# Mutating a minibinder against a metallo-beta-lactamase domain-containing protein

The target was a metallo-beta-lactamase domain-containing protein from unclassified Chloroflexota.

Target sequence, possibly a single domain: MSLAFRWLGVAGVELRVDGQRLAVDPFFTRPSLMGLINPVRPNAQLVAEKLPACEFVLVTHSHWDHIMDVPDVLRHTQATAIGSVNTCQLLRVLGVDDLQLKETQAGDKLSLGAF

Starting binder sequence: SDKYFDIIKDIGKNAKKKYKGSKKYYEILISEVKKFFKEIGVSKDFVSGLEILINAYQKQNGKISEKEIKKAVKESKKKKNEYSLIYIFLILIN

This is the structural model for those sequences.
């Protein structure tokens, strides 16, 4: 058994164990606020290109650059997202199905497939 | 870099640096973002939505409530504002 690692850019990391993939803080979109008349939007095409598959997403912080691309990752891959109460609340508002969310807090020990 | 991102980040950073842990922190966030958004022509409805989020965050001791986010989106008069409201709010309190 080996652990494979891939840097996704910025704070994003992909880990792979036994064919399962865990993405930590995936962030690919480069938003612009100059279009405040139009909504700020993630780049779903880029997200699907950069992370075509994963089984788990770990969101370490309820920060804009840690959350922005997560809804599209979850929609595309059907992964389970793990995060704080605040992170899960934000993801629900952004249209993530509650069945894809797993709340956690500091100190929790989780078993996530091969991880 | 997006110059509006930088200004919003500076509003949040400066308020946090000076007033973190006091009631004045949230008052300054609201007043500075209102001033900036009025200057660049952002709608009053959007600003009102953002104010709801900031006040809820303060009242709930840093917890984010799905109910209050939905209320803020409704107040902003546009369903499409949910991403922008959430991300600007998160930048401000970062």
């Amino acid at each position: 058994m080996s652990l494979a690692f891939r840097w996704l850019g910025v704070a994003g990391v992909e880990l792979r164990v036994d064919g399962q993939r865990l993405a930590v803080d995936p962030f690919f979109t480069r938003p612009s606020l100059m279009g405040l008349i139009n909504p700020v939007r993630p780049n779903a095409q880029l997200v699907a290109e950069k992370l075509p598959a994963c089984e788990f997403v770990l969101v370490t912080h309820s920060h804009w650059d840690h959350i922005m691309d997560v809804p599209d990752v979850l929609r595309h891959t059907q992964a389970t997202a793990i995060g704080s109460v605040n992170t899960c609340q934000l993801l629900r508002v952004l249209g993530v199905d509650d069945l894809q969310l797993k709340e956690t807090q500091a100190g929790d020990k989780l078993s996530l497939g091969a991880f | 870099s997006d110059k509006y991102f930088d200004i919003i980040k500076d509003i949040g950073k400066n308020a946090k640096k000076k007033y973190k842990g006091s009631k004045k922190y949230y008052e300054i966030l609201i007043s500075e973002v209102k001033k900036f958004f009025k200057e660049i022509g952002v709608s009053k409805d959007f600003v009102s939505g953002l104010e709801i989020l900031i006040n809820a965050y303060q009242k709930q001791n840093g917890k984010i409530s799905e109910k209050e986010i939905k209320k803020a989106v409704k107040e902003s008069k546009k369903k499409k504002n949910e991403y922008s409201l959430i991300y600007i709010f998160l930048i401000l309190i970062n």

All structures and outcomes here were computed, and none has been tested experimentally.

## The binder's first helix

Trial 1, Tyr4Asp, scored about level with the starting design. Binder Tyr4 had rested against Leu33 and Met34 in a target loop, and the shorter aspartate reached only Leu33. Elsewhere, binder Phe5, Ile8 and Phe37 gained contacts along that loop, while binder Asp2, Val42 and Ser84 gave some up. The gains may have offset the losses. The starting design remained the parent, meaning the best design so far, on which each new trial was built.

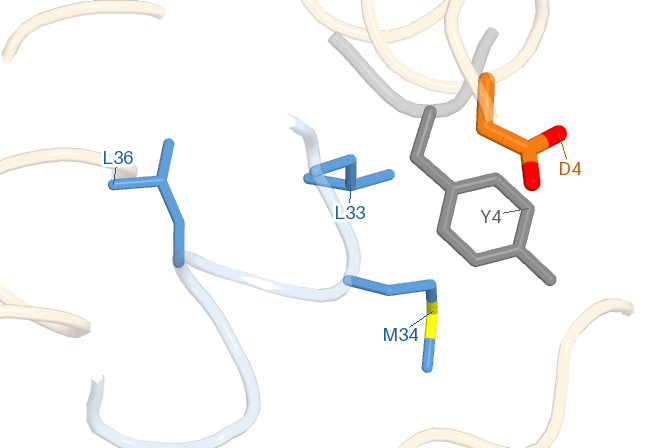
Tyr4Asp, with the old side chain in gray, the new one in orange, and target Leu33, Met34 and Leu36 in blue. Dashes in these pictures mark polar contacts in a single prediction; the description keeps to bonds found in a majority of the models.

Trial 2, Phe5Lys/Ile88Phe, was strongly disfavored by the calculation. Binder Phe5 had lain against target Pro31, Leu33 and Trp64, whereas Ile88, in the binder's fifth helix, only grazed target Leu36. The variant could not be placed on the target with confidence. A charged lysine among nonpolar side chains is a plausible cause, but the added bulk at position 88 may also have hurt.

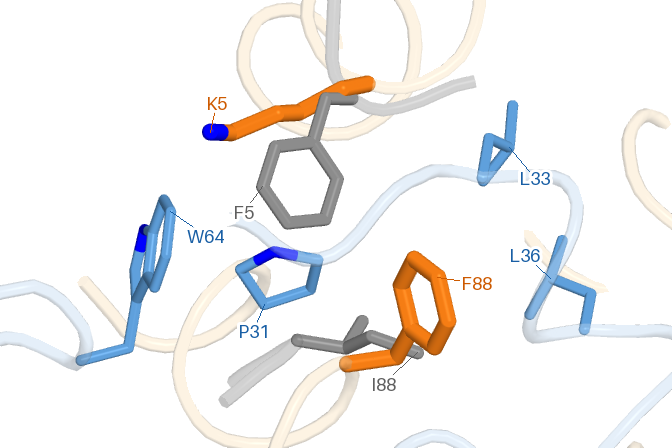
Phe5Lys/Ile88Phe, with target Pro31, Leu33, Leu36 and Trp64.

## Around the target's Asn86 to Leu94 helix

In trial 3, Ile64Leu scored far above the parent and replaced it. At this binder loop position, both residues touched target Asn86 and Leu90 and made a backbone hydrogen bond to Asn86. The gain lay elsewhere, between binder Glu82 and target Leu94, and hardly explains so large an effect. Leucine branches farther from the backbone than isoleucine, which may have let the loop settle more comfortably.

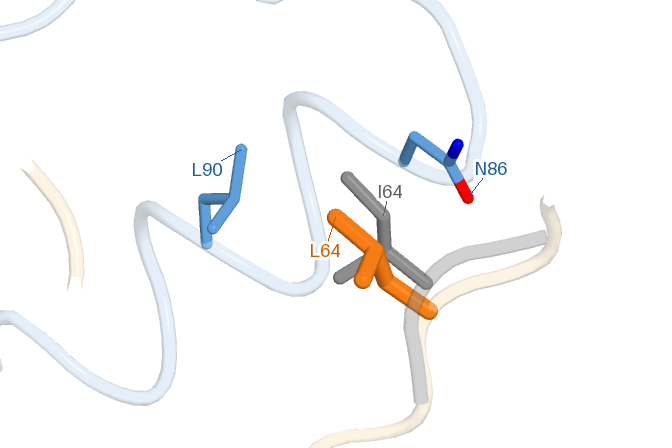
Ile64Leu beside target Asn86 and Leu90.

Trial 4, Tyr83Phe, was predicted to weaken binding greatly. From the binder's fifth helix, Tyr83 had contacted target Pro42, Pro71 and Leu94. Phenylalanine retains the ring and lacks only the hydroxyl, yet no reliable complex emerged. The hydroxyl therefore seemed to matter, although it had no modelled hydrogen bond to the target that would explain why.

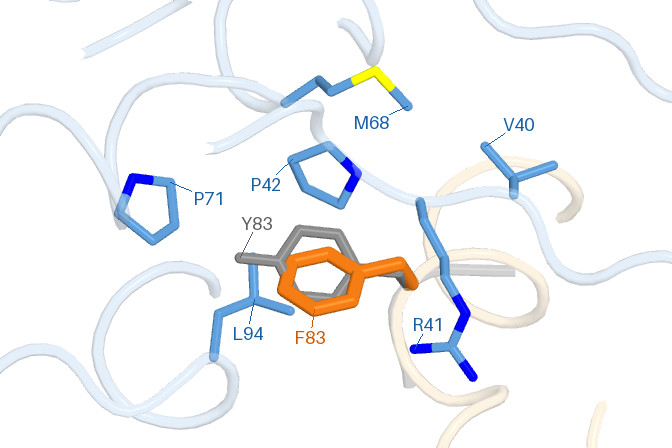
Tyr83Phe among target residues including Pro42, Met68, Pro71 and Leu94.

Lys78Leu/Tyr83Ile, trial 5, was far inferior by the score. Binder Lys78, in a loop, had hydrogen-bonded to the backbone of target Ile37, which a leucine side chain cannot do. Isoleucine at position 83 also lacked tyrosine's reach and flat face. The variant's placement was uncertain, and either loss could have been responsible.

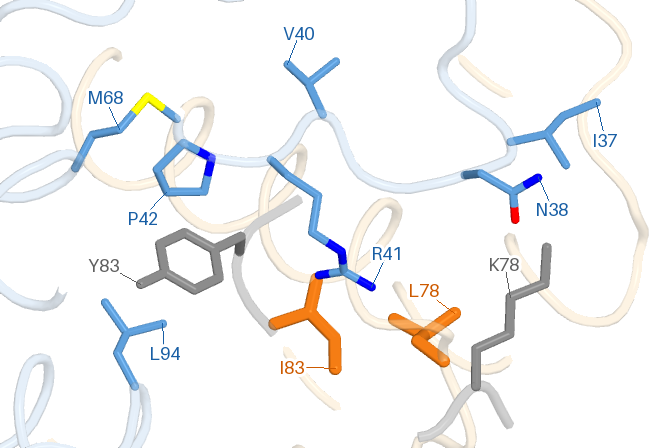
Lys78Leu/Tyr83Ile laid onto the parent's pose, near target Ile37, Pro42, Met68 and Leu94.

## The rim near target Ser32 and Arg92, and the Trp64 patch

Trial 6, Asp2Arg/Glu66Gln, underperformed in silico. Binder Asp2 had hydrogen-bonded to target Ser32 and to the backbone of target Leu33 and Met34, while arginine found no lasting contact. A short carboxylate can accept hydrogen bonds from a loop's backbone amides, a job for which arginine is poorly suited. In the binder's fourth helix, Gln66 kept the contact with target Arg92 but lost Val93, so both mutations may have contributed.

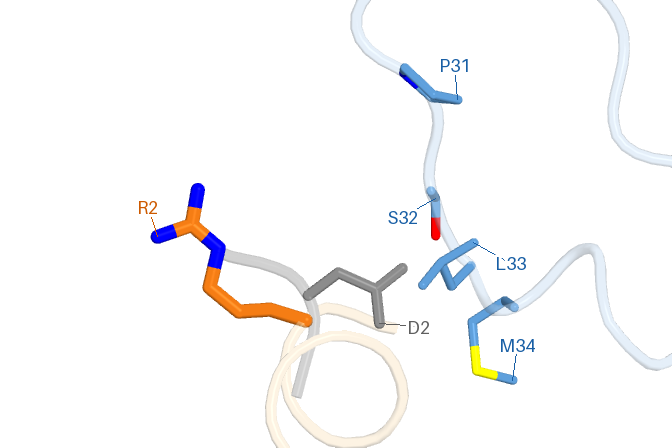
Asp2Arg beside target Pro31, Ser32, Leu33 and Met34.

Trial 7 combined Phe37Leu/Ile91His and scored below the parent. Phe37, in the binder's second helix, had reached target Leu36, and the smaller leucine no longer did so consistently. Binder His91 stayed against target Trp64, as isoleucine had, and added a hydrogen bond to it. Binder Tyr87 gained a hydrogen bond to the backbone of target Met68 but left target Pro31, and binder Phe5 left target Trp64. The new polar contacts apparently did not repay the lost packing.

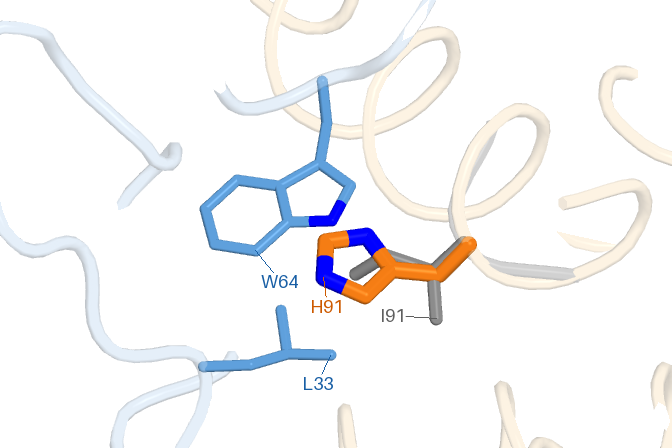
Ile91His with target Leu33 and Trp64.

In trial 8, Glu66Thr was disfavored by the calculation. Threonine kept the contacts with target Arg92 and Val93 and added Gln89, so the contacts do not account for the decline. Threonine's lower tendency to form helices is one possible cost.

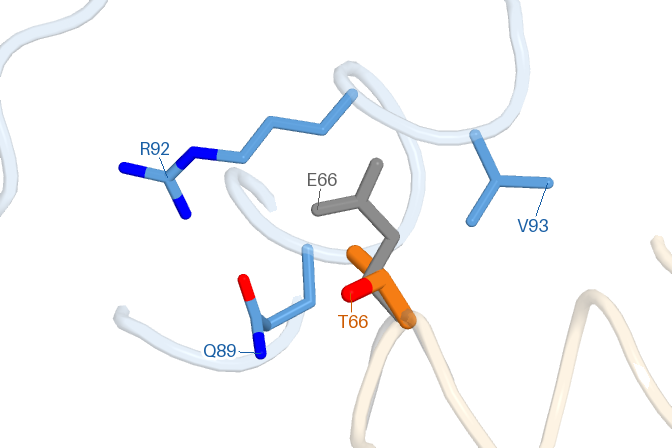
Glu66Thr facing target Gln89, Arg92 and Val93.

Trial 9, Ile40Val/Leu90Ser, outperformed the parent in silico, and both mutations were carried forward. Binder position 40, in the second helix, only brushed target Leu36 before and after. Binder Leu90 had leaned on target Trp64 and the target's own Leu90, whereas serine touched target Trp64 and Asp65 and hydrogen-bonded to the Trp64 backbone.

The neighbors rearranged as well. Binder Leu64 reached target Trp64 as binder Phe5 and Tyr87 left it, with Tyr87 picking up target Asp65. Binder Tyr83 gained target Met68, and binder Ile86 lost target Val93. A small polar residue may suit the backbone of this target loop, although serine was never tested apart from the valine.

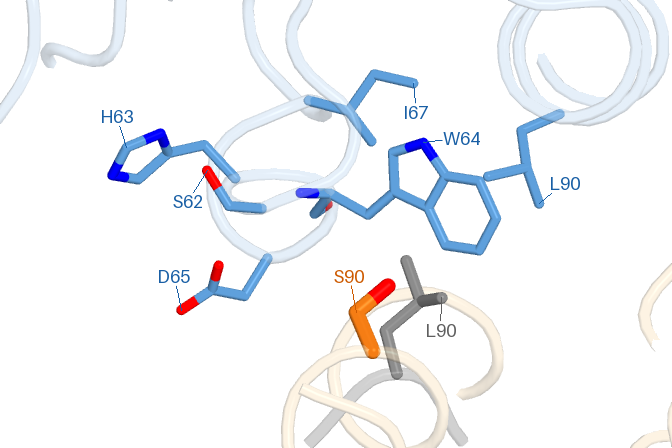
Binder Leu90Ser with target residues including Trp64, Asp65, Ile67 and Leu90.

Ser90Tyr, in trial 10, scored far below the new parent. Binder Ser90 had sat close to target Trp64 and Asp65, and with tyrosine there was no dependable bound arrangement. Both residues carry a hydroxyl, but tyrosine holds it at the end of a large, rigid ring, probably too far out for the same backbone hydrogen bond.

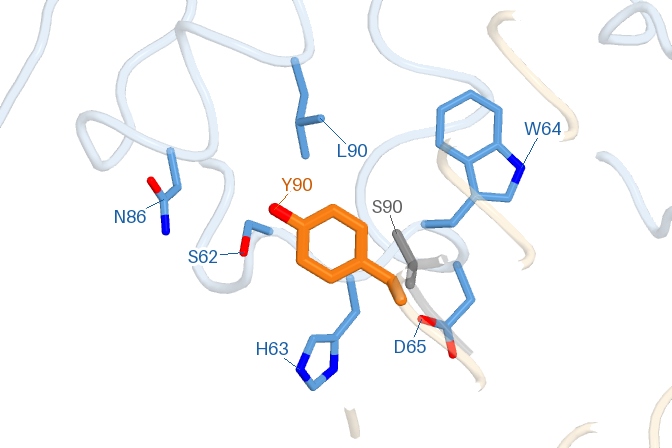
Ser90Tyr near target Ser62, His63, Trp64 and Asp65.

## The binder's amino-terminal region and its loop at target Asn86

Trial 11, Ser1Pro/Lys63Arg, was inferior by the score. Binder Ser1 had made no consistent contact, and proline only skimmed target Leu33. Binder Arg63 lightly touched target Val85 and Asn86, much as lysine had touched Asn86. Farther away, binder Ser90 lost its hydrogen bond, and binder Tyr87 and Ile88 left target Leu33, though Ile88 gained target Leu36 and binder Ser84 packed against target Val40. The cost may thus have been indirect.

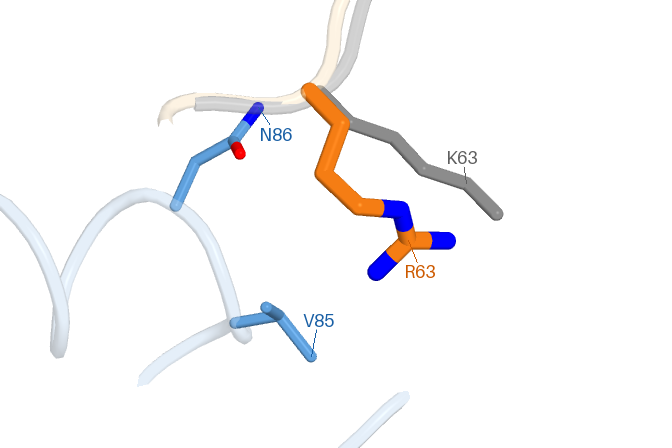
Lys63Arg next to target Val85 and Asn86.

Trial 12 introduced Lys63Val/Leu64Phe/Ser90Glu, which the calculation heavily disfavored. Binder Lys63 had been peripheral, but binder Leu64 had fitted against target Trp64, Asn86 and Leu90, where a phenyl ring may have been too bulky. Glutamate at binder position 90 would also have brought a negative charge toward target Asp65. With no trustworthy model of the complex, these explanations could not be told apart.

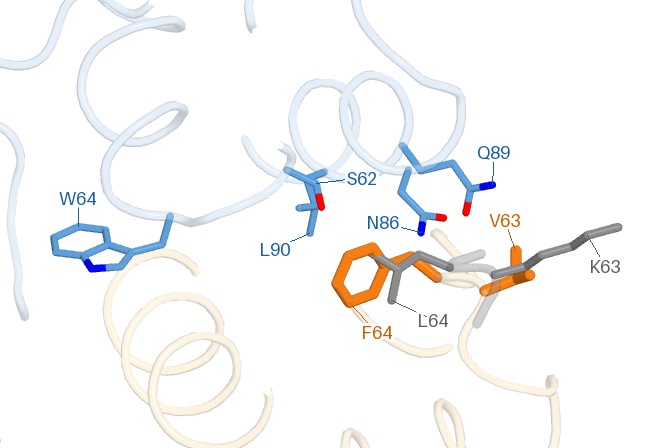
Lys63Val/Leu64Phe with target Ser62, Trp64, Asn86, Gln89 and Leu90.

In trial 13, Tyr4Leu underperformed by a wide margin in silico. Binder Tyr4 had covered target Leu33, Met34 and Leu36, and the leucine variant had no well-defined position on the target. Loss of the ring is an incomplete explanation, because aspartate had been tolerated here in trial 1. The parent had changed since then and may have come to depend more on this tyrosine.

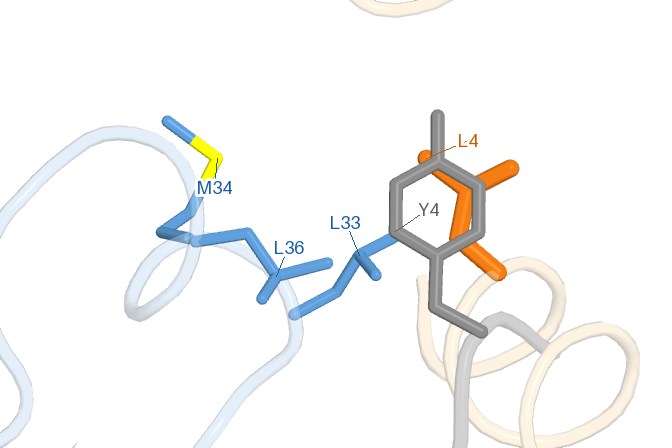
Tyr4Leu against target Leu33, Met34 and Leu36.

## The fifth helix and its flanking loops

Trial 14, Glu66Trp/Tyr87Met, was predicted to weaken binding substantially. Binder Trp66 touched target Gln89 in place of Arg92 and Val93. Binder Tyr87 had spanned target Pro31, Leu33, Asp65 and Met68; methionine kept Pro31 and Leu33 but exchanged the others for target Val40 and Trp64. Among other shifts, binder Phe5 and Ile91 moved onto target Trp64 while binder Leu64 left it, and binder Ser90 lost target Asp65. A flexible methionine may have bridged these parts of the target less well than the ring, but the tryptophan could share the blame.

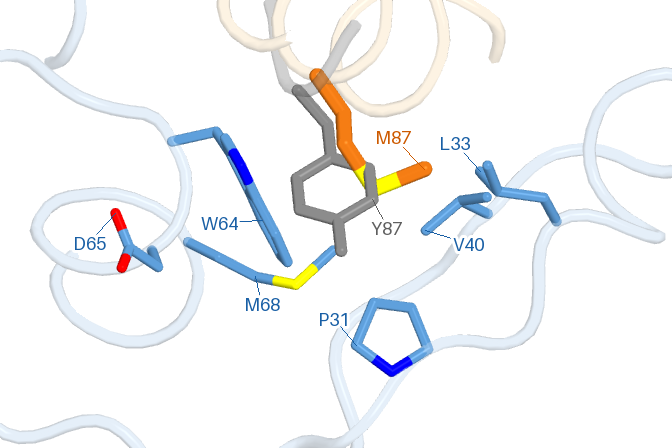
Tyr87Met among target Pro31, Leu33, Val40, Trp64, Asp65 and Met68.

Phe37Ile/Tyr83Phe/Ile86Leu scored far below the parent in trial 15. Binder Phe37 had contacted target Leu36, binder Tyr83 had met target Pro42, Met68 and Leu94, and binder Ile86 had rested on target Leu90 and Leu94. The new contacts were too uncertain to read. Tyr83Phe alone had been very damaging in an earlier parent, so this trial said little about the other mutations.

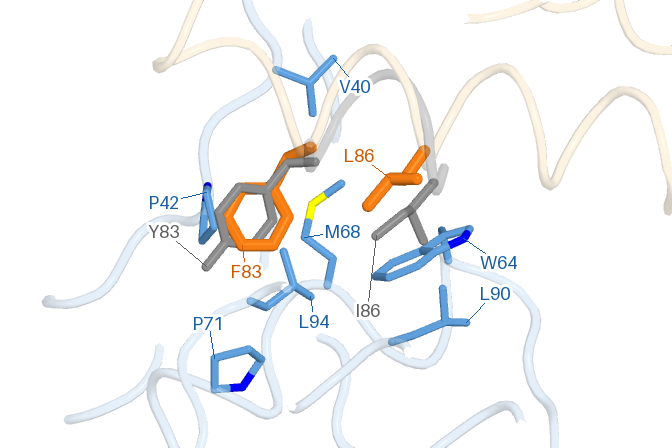
Tyr83Phe/Ile86Leu with target residues including Pro42, Met68, Leu90 and Leu94.

Trial 16, Tyr83Glu/Ile86Leu/Ser90Ile, was greatly inferior by the score. It put a carboxylate where binder Tyr83 had met nonpolar target side chains, reshaped the binder residue facing target Leu90 and Leu94, and removed the hydroxyl of binder Ser90. No convincing complex was found. Burying a charge is costly, which made position 83 a likely but unproven contributor.

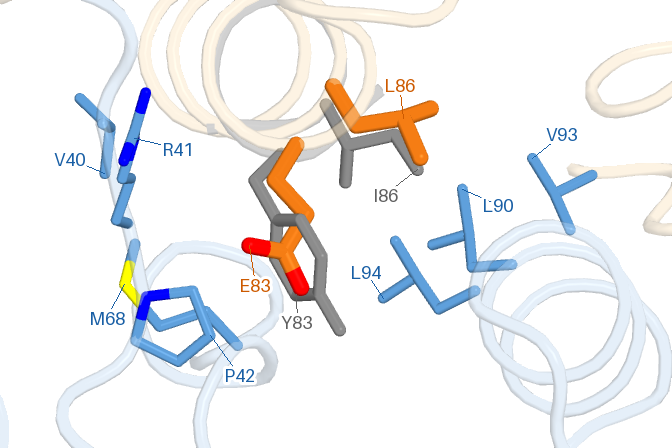
Tyr83Glu/Ile86Leu superimposed on the parent's pose, near target Pro42, Met68, Leu90, Val93 and Leu94.

In trial 17, Asp2Ala/Asn94Val was sharply disfavored by the calculation. Binder Asp2 had hydrogen-bonded to the backbone of target Leu33. Binder Asn94, just past the fifth helix, had done so with target Asp65 and the backbone of target Ser62. Neither new side chain can form such bonds, and the variant's binding mode was unresolved, suggesting that at least one of these polar anchors mattered.

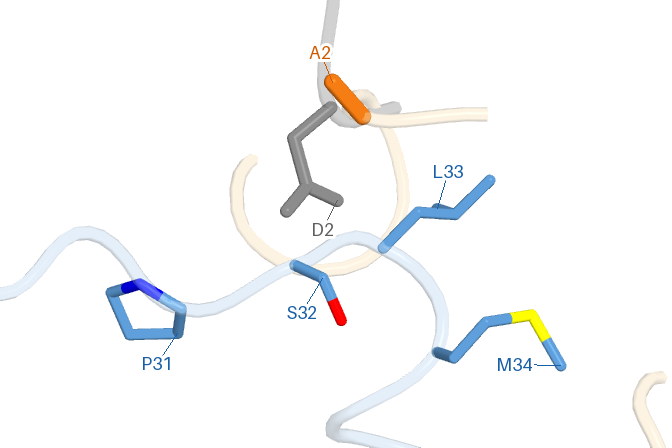
Asp2Ala alongside target Pro31, Ser32, Leu33 and Met34.

Trial 18, Ile86Ala/Asn94Gln, severely underperformed in silico. Alanine removed most of the binder side chain that had covered target Leu90 and Leu94. Glutamine kept the amide of binder Asn94 but set it a carbon farther out, possibly spoiling its hydrogen-bond geometry. The variant could not be positioned reliably, and neither effect was isolated.

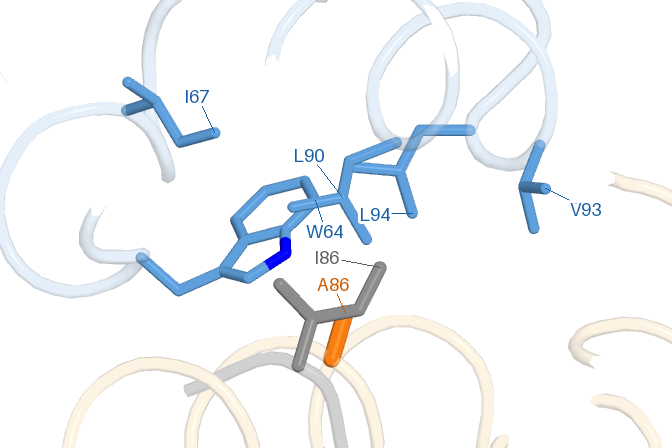
Ile86Ala with target Trp64, Ile67, Leu90, Val93 and Leu94.

Trial 19, Glu66Leu/Lys80Gly/Ser84Lys, was predicted to strengthen binding, and all three mutations were kept. Binder Lys80 had sat in a loop near the equally positive target Arg41, while glycine only grazed target Val40 and Arg41. Binder Ser84 had hydrogen-bonded to the backbone of target Val40. The longer lysine lay against that valine and bonded to the backbone of target Leu36 and Asn38 instead.

Binder Leu66 retained target Arg92 but not Val93, binder Phe36 gained target Leu36, and binder Ile69 lost target Leu90. Relief of charge repulsion and a better grip on the target loop are both reasonable explanations, though no mutation could be credited alone.

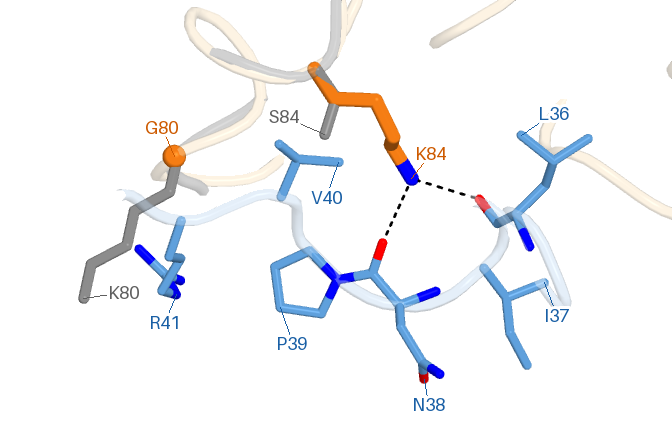
Lys80Gly/Ser84Lys along the target stretch from Leu36 to Arg41.

## What the target wants from a binder

The best design came from trial 19 and scored far above the start. It carried Ile40Val/Ile64Leu/Glu66Leu/Lys80Gly/Ser84Lys/Leu90Ser, and its complex was predicted with confidence.

Final binder sequence: SDKYFDIIKDIGKNAKKKYKGSKKYYEILISEVKKFFKEVGVSKDFVSGLEILINAYQKQNGKLSLKEIKKAVKESKKKGNEYKLIYIFSILIN

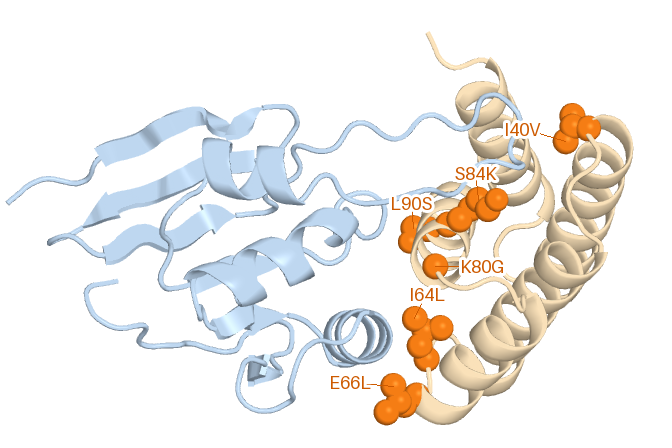
The whole final complex, with the target in pale blue, the binder in pale orange, and side chains that differ from the start as orange spheres.

The predictions favored a closely fitted, largely nonpolar face on the binder's fifth helix. Binder Tyr83 lay against target Pro42, Met68 and Leu94, and even phenylalanine could not replace it. Binder Ile86 covered target Leu90, Val93 and Leu94, while binder Tyr87 bridged target Leu33 and Met68, though those positions were only mutated alongside others. Leucine at binder position 64, against target Trp64, Asn86 and Leu90, was the only gain traced to a single mutation. Along the target's Leu33 to Leu36 stretch, the favored designs retained the rings of binder Tyr4, Phe5 and Phe37.

Around that face, the predictions favored polar side chains matched to the target's loops: aspartate at binder position 2, asparagine at 94, a long hydrogen-bond donor at 84 and a small serine at 90, with no positive charge at 80 beside target Arg41. The evidence for these came mostly from combined mutations, and the serine's hydrogen bond was not seen in the final model. Binder position 66 gave no simple rule.

The calculation disfavored tyrosine at binder position 90, threonine at 66 and leucine at 4. It also disfavored combinations that put charges into the nonpolar contacts at 5 or 83, or stripped the polar groups from the binder's ends. Chemical similarity was a poor guide, since Ile64Leu and Tyr83Phe both looked conservative yet moved predicted binding far in opposite directions.